# Substitutions in a nanobody designed against a Streptomyces DUF4873 protein

The target is a DUF4873 domain-containing protein from Streptomyces.

Target sequence: MTTYDGPATAIVRDAEYPVTADLAITTDGGLQEWHGTITAESEEAAWAIFNDNDTKLRIDDHRSGNFIAGTFNADTAELRIQGSGPAPFGG

Starting nanobody (the binder), numbered sequentially rather than by an antibody scheme: EVQLVESGGGVVQPGGSLRLSCAASGSIIIFDLMAWYRQAPGKQRELVALIDIDGSASSADSVKGRFTISRVNAKDTVYLQMNSLRPEDTALYYCYMVEEWNGRFPIYWGQGTLVTVSS

Structure prediction before any mutation:
């Protein structure tokens, strides 16, 4: 339904990692959930994002959202993520 | 009910080798990701190595070239071959597995197996 495909920044504590995001919002019973994939610039960056649970995804200067990384493909630096709170897009 | 059971820990001298294994008990589950974490006394738990369902693996810089992760999907089992062990590898090693189910990521942890590297 509502999607975001474009650049974003993964914020891990105080460190920032540029990523390409492919995200979607789904609505079930009036509740919104957001999820998708982010692709880091390197395996090292993806590792840092996956290793830590204190992570946020920033779409622009005014919009960010918390997420949890569920899976990690080392060859592509791609992570599947699940939002943990309000979506940082679609609004 | 799924439980992860680690084995293979022990005491070894510097330069030695150990092979850790971890198997999920119960019915066979398809895990998207299997991994090993470790925690030394007084330190935060850290990711050591991971391997996805296709066998694509990654490891911490501190263990690259010394540790090798592998998995056998038919047995829901992950291994960590640890070579050229150093005293700083001393830690409790935890097995970690992630299932993908209906857009969710159930996470399973083992209780840990102790590795001690001492002269």
């Amino acid at each position: 339904m509502t999607t975001y495909d474009g650049p974003a920044t993964a914020i891990v504590r105080d460190a920032e990692y540029p990523v390409t995001a492919d995200l979607a919002i789904t609505t079930d019973g009036g509740l919104q959930e957001w999820h998708g994939t982010i692709t880091a610039e390197s395996e090292e960056a993806a590792w840092a994002i996956f290793n830590d649970n204190d992570t946020k995804l920033r779409i622009d200067d005014h919009r960010s959202g918390n997420f949890i990384a569920g899976t990690f493909n080392a060859d592509t630096a791609e992570l599947r993520i699940q939002g943990s709170g309000p979506a940082p897009f679609g609004g | 009910e799924v439980q992860l059971v680690e084995s293979g820990g022990g005491v070894v001298q510097p330069g030695g080798s150990l092979r850790l294994s971890c198997a999920a008990s119960g019915s066979i589950i398809i895990f998207d990701l299997m991994a090993w974490y470790r925690q030394a006394p007084g330190k935060q738990r850290e990711l050591v190595a991971l391997i996805d369902i296709d066998g694509s693996a990654s490891s911490a810089d501190s263990v690259k070239g010394r540790f090798t992760i592998s998995r056998v999907n038919a047995k829901d089992t992950v291994y960590l071959q640890m070579n050229s062990l150093r005293p700083e590898d001393t830690a409790l090693y935890y097995c970690y597995m992630v299932e993908e189910w209906n857009g969710r990521f159930p996470i399973y942890w083992g209780q840990g197996t102790l590795v001690t590297v001492s002269s």

Every structure and binding effect described here is a computed prediction, not a measurement.

## D52E and E100L

The binder's D52, in CDR2, gains a methylene, and its E100, in CDR3, becomes hydrophobic. Neither has identifiable partners, because the starting design, the first reference, cannot be placed reliably on the target.

Predicted affinity is essentially unchanged. The variant's placement is equally uncertain, so it reveals little about either position, and the reference stays.

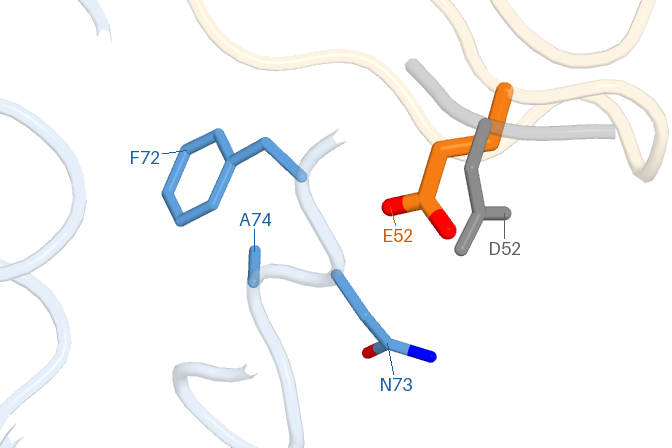
The binder's D52E, old side chain gray and new one orange, with target F72, N73 and A74 in blue. Throughout, dashed lines are the polar contacts of just the one model drawn; the text goes by what most predictions agree on, which may be fewer bonds.

## A57T and S58A

In the binder's CDR2, A57 gains a branched, polar side chain and S58 loses its hydroxyl. Again there are no dependable contacts to start from.

The pair is expected to enhance affinity and becomes the reference. The binder now has a defined position, with A58 resting against the target's helical W47 and T57 just brushing target A74. A methyl group plausibly suits an aromatic surface better than a hydroxyl that would need a partner, although the two substitutions cannot be credited separately.

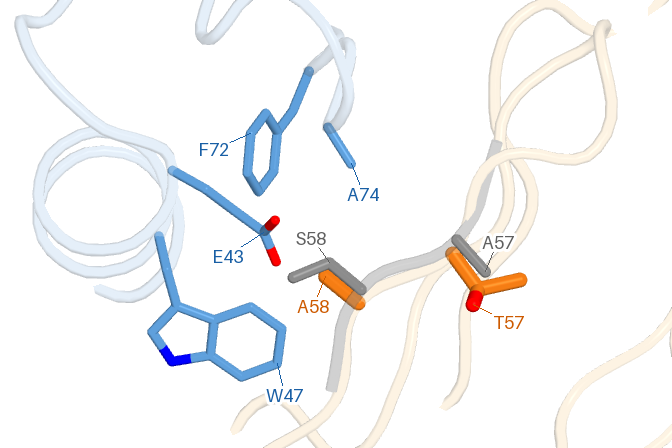
The binder's S58A and A57T with target E43, W47, F72 and A74.

## G103Y

The binder's G103, in CDR3, makes no lasting contact with the target. This variant gives it a large aromatic side chain.

The modelled interaction gets much stronger, and G103Y is carried forward. Y103 lies against H35 on a target strand, probably adding buried surface while making the loop less flexible. CDR2 adjusts too: binder D52 hydrogen-bonds to target N73, and binder S56 trades a hydrogen bond with target D75 for one with the A74 backbone. The binder's L47 backbone loses its bond to target N51, and its Y96 withdraws from target F50.

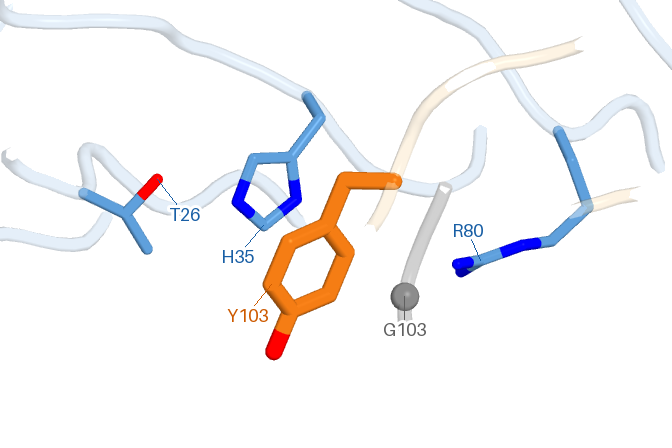
The binder's G103Y with target T26, H35 and R80.

## L33Q

In CDR1, the binder's L33 nestles against target F50 and T71, where a helix meets a strand. Glutamine brings a polar amide to this spot.

The substitution is predicted to be severely damaging and is dropped. Q33 keeps T71 and hydrogen-bonds to the target's F72 backbone, but it leaves F50. Binder L50 also separates from target W47, and binder D52 and S56 lose their bonds to target N73 and A74. The new hydrogen bond seems poor compensation for disturbed hydrophobic packing.

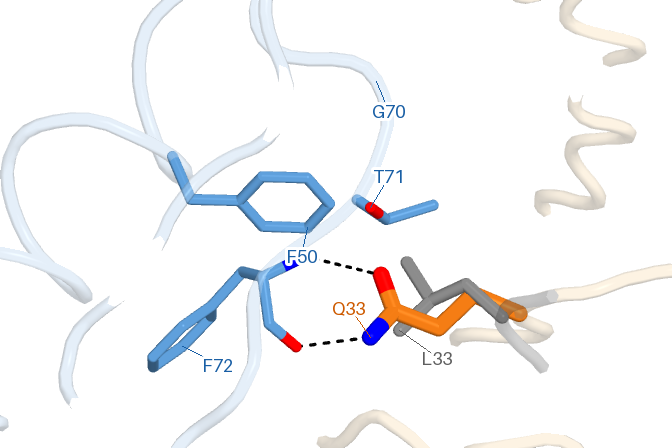
The binder's L33Q with target F50, G70, T71 and F72.

## L33F

The same binder leucine, in contact with target F50 and T71, now becomes a larger, aromatic hydrophobe.

Affinity is expected to fall, though less steeply than with glutamine, so L33 stays. F33 retains both partners and adds target F72, but binder A58 loses F72 and binder F105 loses T71. Binder D54 gains a hydrogen bond to target N73 while moving close to the like-charged target D75. The ring may crowd its neighbours, suggesting that both size and hydrophobicity matter here.

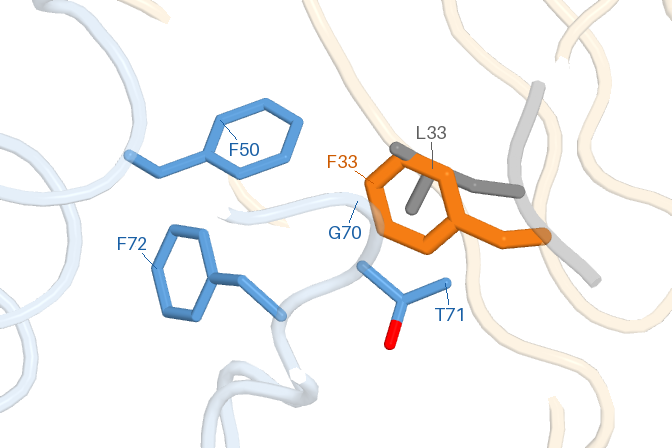
The binder's L33F with target F50, G70, T71 and F72.

## Y96N and E100L

Both positions are in the binder's CDR3. Y96 only grazes target F50, whereas E100 forms a salt bridge with target R80.

The modelled interaction gets much weaker, and neither substitution is kept. N96 and L100 make no persistent target contact, and binder F105 slips off target T71, although binder D32 takes up a salt bridge with R80. Losing the glutamate's pairing is a plausible cause, but Y96 may also support the loop. E100L was part of a neutral variant earlier, when there was no defined interface to disrupt.

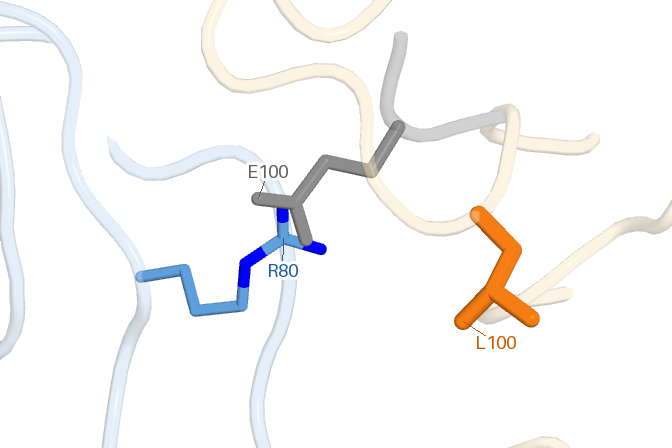
The binder's E100L with target R80.

## S56K and E100R

This variant places positive charges in CDR2 and CDR3. The binder's S56 hydrogen-bonds to the backbone of target A74 and leans against D75, while its E100 pairs with target R80.

Together the substitutions are expected to reduce affinity sharply, and the reference is retained. K56 forms a salt bridge with D75, but the serine's backbone bond is gone and R100 finds no steady partner. Binder D52, A58 and F105 also lose contacts. An arginine near R80 probably replaces attraction with repulsion, though the lysine may share the blame.

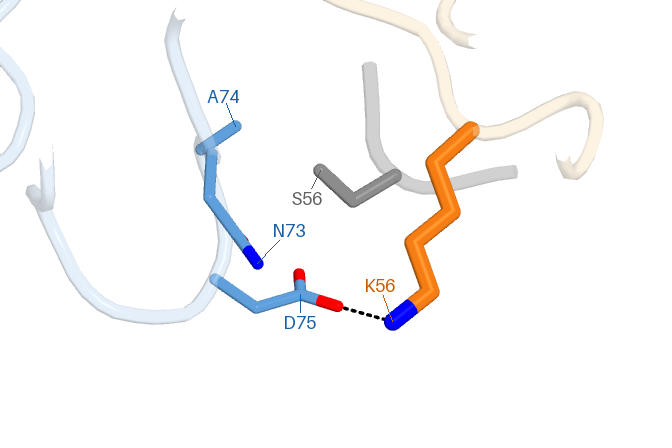
The binder's S56K with target N73, A74 and D75.

## D52N

The binder's D52 hydrogen-bonds to target N73. Asparagine preserves its shape but removes the charge and adds a hydrogen-bond donor.

This is predicted to be damaging and is not adopted. N52 bonds to the target's F72 backbone instead, while binder S56 lets go of target A74 and D75, and binder L50 leaves target W47. The amide's new pairing may pull CDR2 out of its favored position.

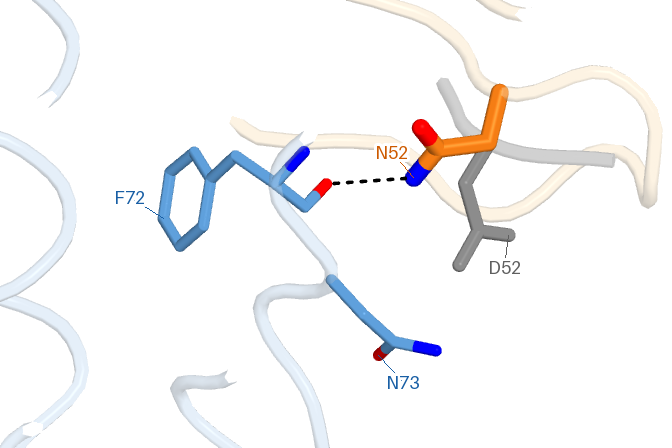
The binder's D52N with target F72 and N73.

## S59Y

The binder's S59, in CDR2, makes only glancing contact with target W47. Tyrosine is much larger.

The substitution is predicted to be tolerated, with no clear gain, so the reference stands. Y59 merely skims target E43 and W47, apparently burying too little to matter.

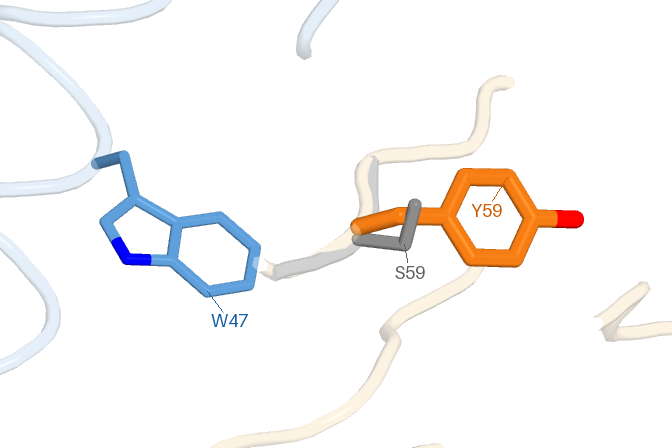
The binder's S59Y with target W47.

## S59A

Here the same binder serine, at the fringe of target W47, loses its hydroxyl.

The modelled interaction holds steady, and the reference is unchanged. A59 touches W47 just as faintly, suggesting that the hydroxyl contributes little.

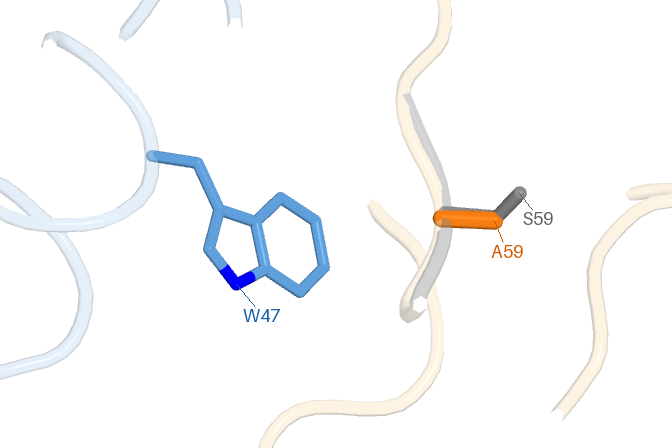
The binder's S59A with target W47.

## L50I and F105T

The binder's L50, in CDR2, sits against target W47, F50 and F72. Its F105, in CDR3, covers a strand surface formed by target G70, T71, R80, I81 and Q82. Both become beta-branched residues.

A large loss of affinity is predicted, and both are discarded. I50 retains only F72, and T105 has no stable contact. Binder Y96 moves onto target F50 and the G70 backbone, while binder D52 and S56 lose their hold on target N73, A74 and D75. Both substitutions remove packing, so this variant alone cannot apportion the loss.

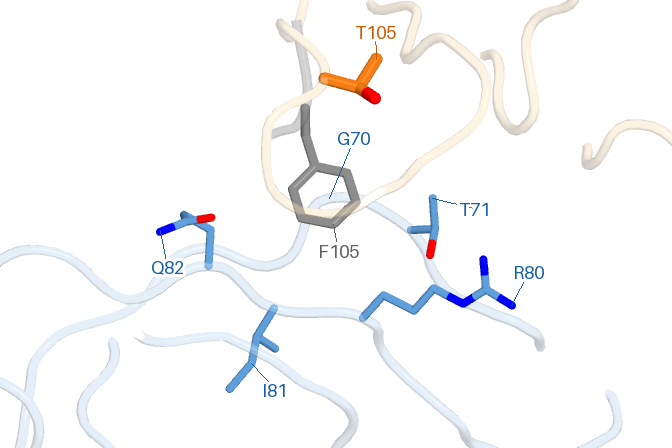
The binder's F105T with target G70, T71, R80, I81 and Q82.

## F105N

Now the binder's F105 changes alone, its ring on target G70, T71, R80, I81 and Q82 giving way to a small amide.

The modelled interaction again gets far weaker, and phenylalanine stays. N105 disengages from the target, and binder Y96, D52 and S56 shift as in the preceding variant. Removing the ring is therefore enough to cause a large predicted loss without L50I. F105 appears to be an anchor whose removal is felt as far away as CDR2.

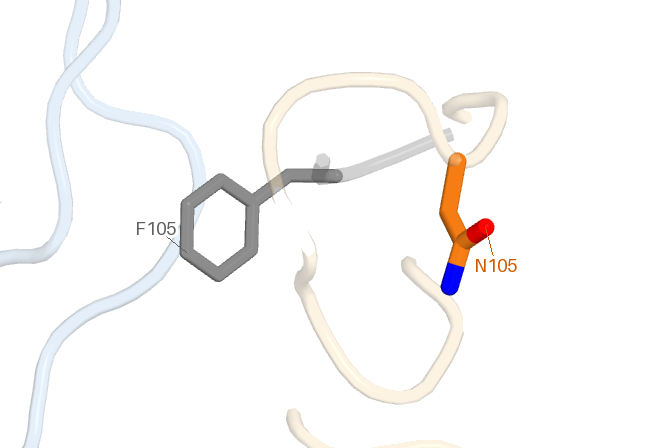
The binder's F105N, with the old binder laid onto the new pose and no target residue near enough to draw.

## D52S and P106L

The binder's D52, hydrogen-bonded to target N73, is shortened to serine. Its P106, a CDR3 residue with no regular target contact, becomes leucine.

The combination is predicted to be advantageous and becomes the reference. S52 only lightly touches target F72 and N73, and binder D54 takes over the hydrogen bond to N73. L106 stays off the target, and binder F105 loses T71. Serine may leave room for D54 without redirecting the loop as asparagine seemed to, or replacing proline may relax CDR3. The contacts do not settle which matters.

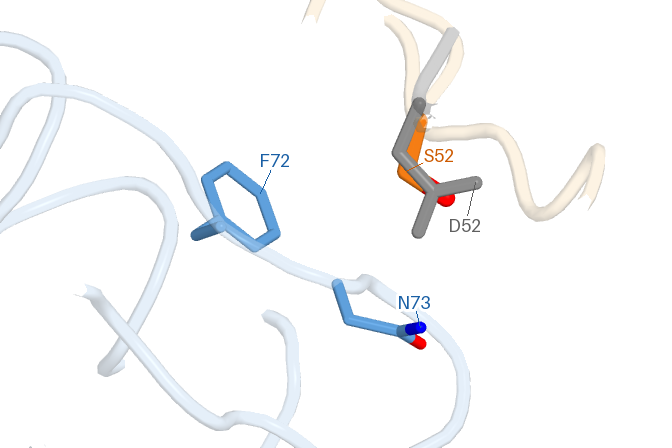
The binder's D52S with target F72 and N73.

## Y103H

The binder's Y103 rests against target H35. Histidine offers a smaller, more polar ring.

Expected affinity stays about level, and tyrosine remains in the reference. H103 keeps the H35 contact, which suggests that a flat ring matters more than tyrosine's hydroxyl.

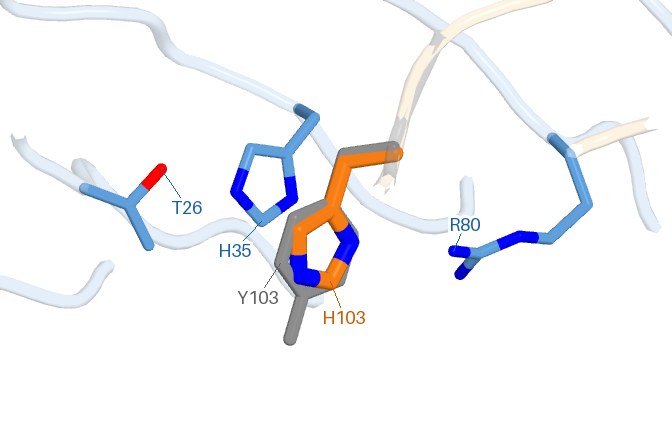
The binder's Y103H with target T26, H35 and R80.

## S59L

The binder's S59, still at the edge of target W47, is replaced by an aliphatic hydrophobe.

No appreciable change in affinity is predicted, so serine stays. L59 grazes target E43 and W47, while binder L50 loses its W47 contact. As with tyrosine and alanine, position 59 seems too peripheral to discriminate between side chains.

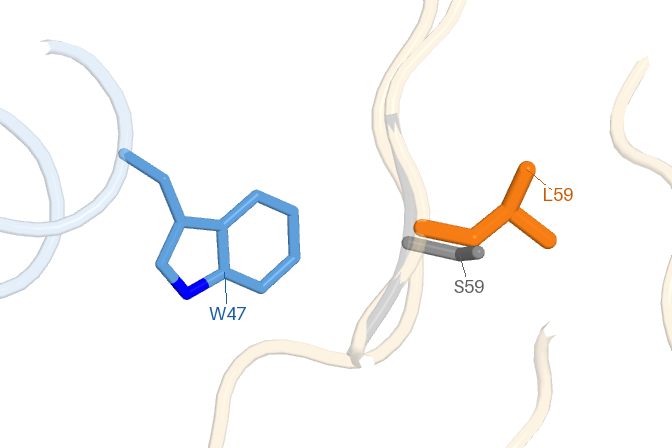
The binder's S59L with target W47.

## Y103S and F105E

Two CDR3 rings become polar side chains: binder Y103, which meets target H35, and binder F105, which covers target G70, R80, I81 and Q82.

The pair is predicted to be highly damaging and is rejected. The binder can no longer be positioned with confidence, so no new contacts can be assigned. Losing both rings probably removes too much packing, even with target R80 nearby as a possible partner for glutamate.

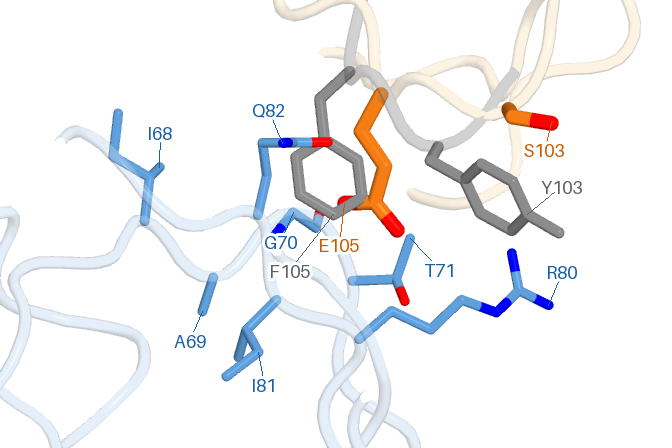
The binder's F105E and Y103S with target I68, A69, G70, T71, R80, I81 and Q82.

## F105L

Leucine keeps the hydrophobic character of binder F105, which lies across target G70, R80, I81 and Q82, but lacks its ring.

This is expected to reduce affinity greatly, and F105 is retained. L105 still reaches R80, I81 and Q82 but not G70, which binder V98 now contacts. Binder S56 also loses its bond to the target's A74 backbone. Glycine leaves a flat opening on a strand, and a broad ring probably fills it better than any of the smaller replacements tried.

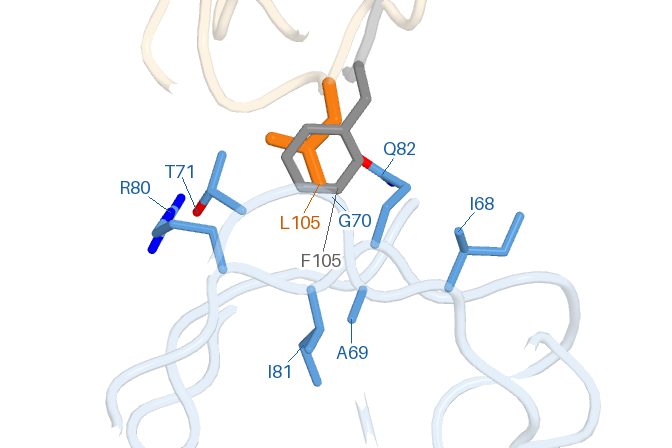
The binder's F105L with target I68, A69, G70, T71, R80, I81 and Q82.

## The resulting design

The best design carries D52S, A57T, S58A, G103Y and P106L. Its predicted affinity is far higher than that of the start, and its interface is modelled with confidence.

Final sequence: EVQLVESGGGVVQPGGSLRLSCAASGSIIIFDLMAWYRQAPGKQRELVALISIDGSTASADSVKGRFTISRVNAKDTVYLQMNSLRPEDTALYYCYMVEEWNYRFLIYWGQGTLVTVSS

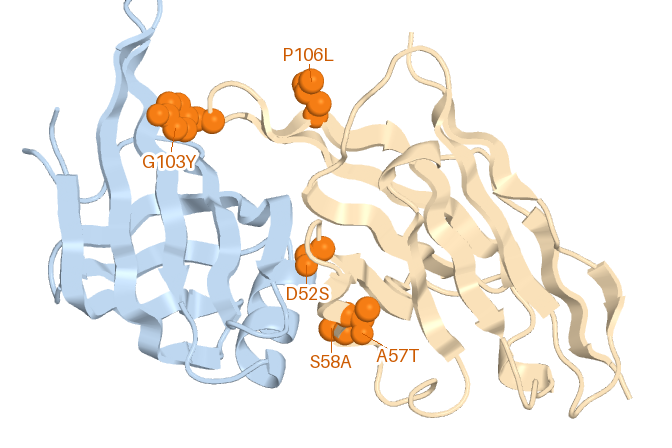
The whole final complex, with the target pale blue, the binder pale orange and side chains that differ from the start as orange spheres.

## What this target wants from a binder

On the target's strands, the predictions favor aromatic rings from CDR3: phenylalanine at binder position 105, over target G70, R80, I81 and Q82, and tyrosine or histidine at 103, against target H35. Complementary charges accompany them, with binder E100 paired to target R80 and binder R104 to target D28 and E33, although R104 was never varied.

Around the target's W47, F50, T71 and F72, the models favor modestly sized hydrophobes. Binder L33 is preferred to both a polar and a bulkier residue. Binder L50, A58 and V98 and the framework residues L47 and A60 complete this surface, though none was tested alone.

Near target N73, A74 and D75, the favored arrangement uses short polar side chains, with binder D54 and S56 supplying hydrogen bonds beside a small S52. Binder position 59 accepts varied side chains without predicted benefit.

The predictions argue against shrinking F105, making position 33 polar or bulky, and placing asparagine at 52. They also disfavor removing the charge at 100 once the interface has formed, though that evidence comes from paired substitutions. A new hydrogen bond or salt bridge is no assurance of higher predicted affinity when it comes at the expense of existing packing.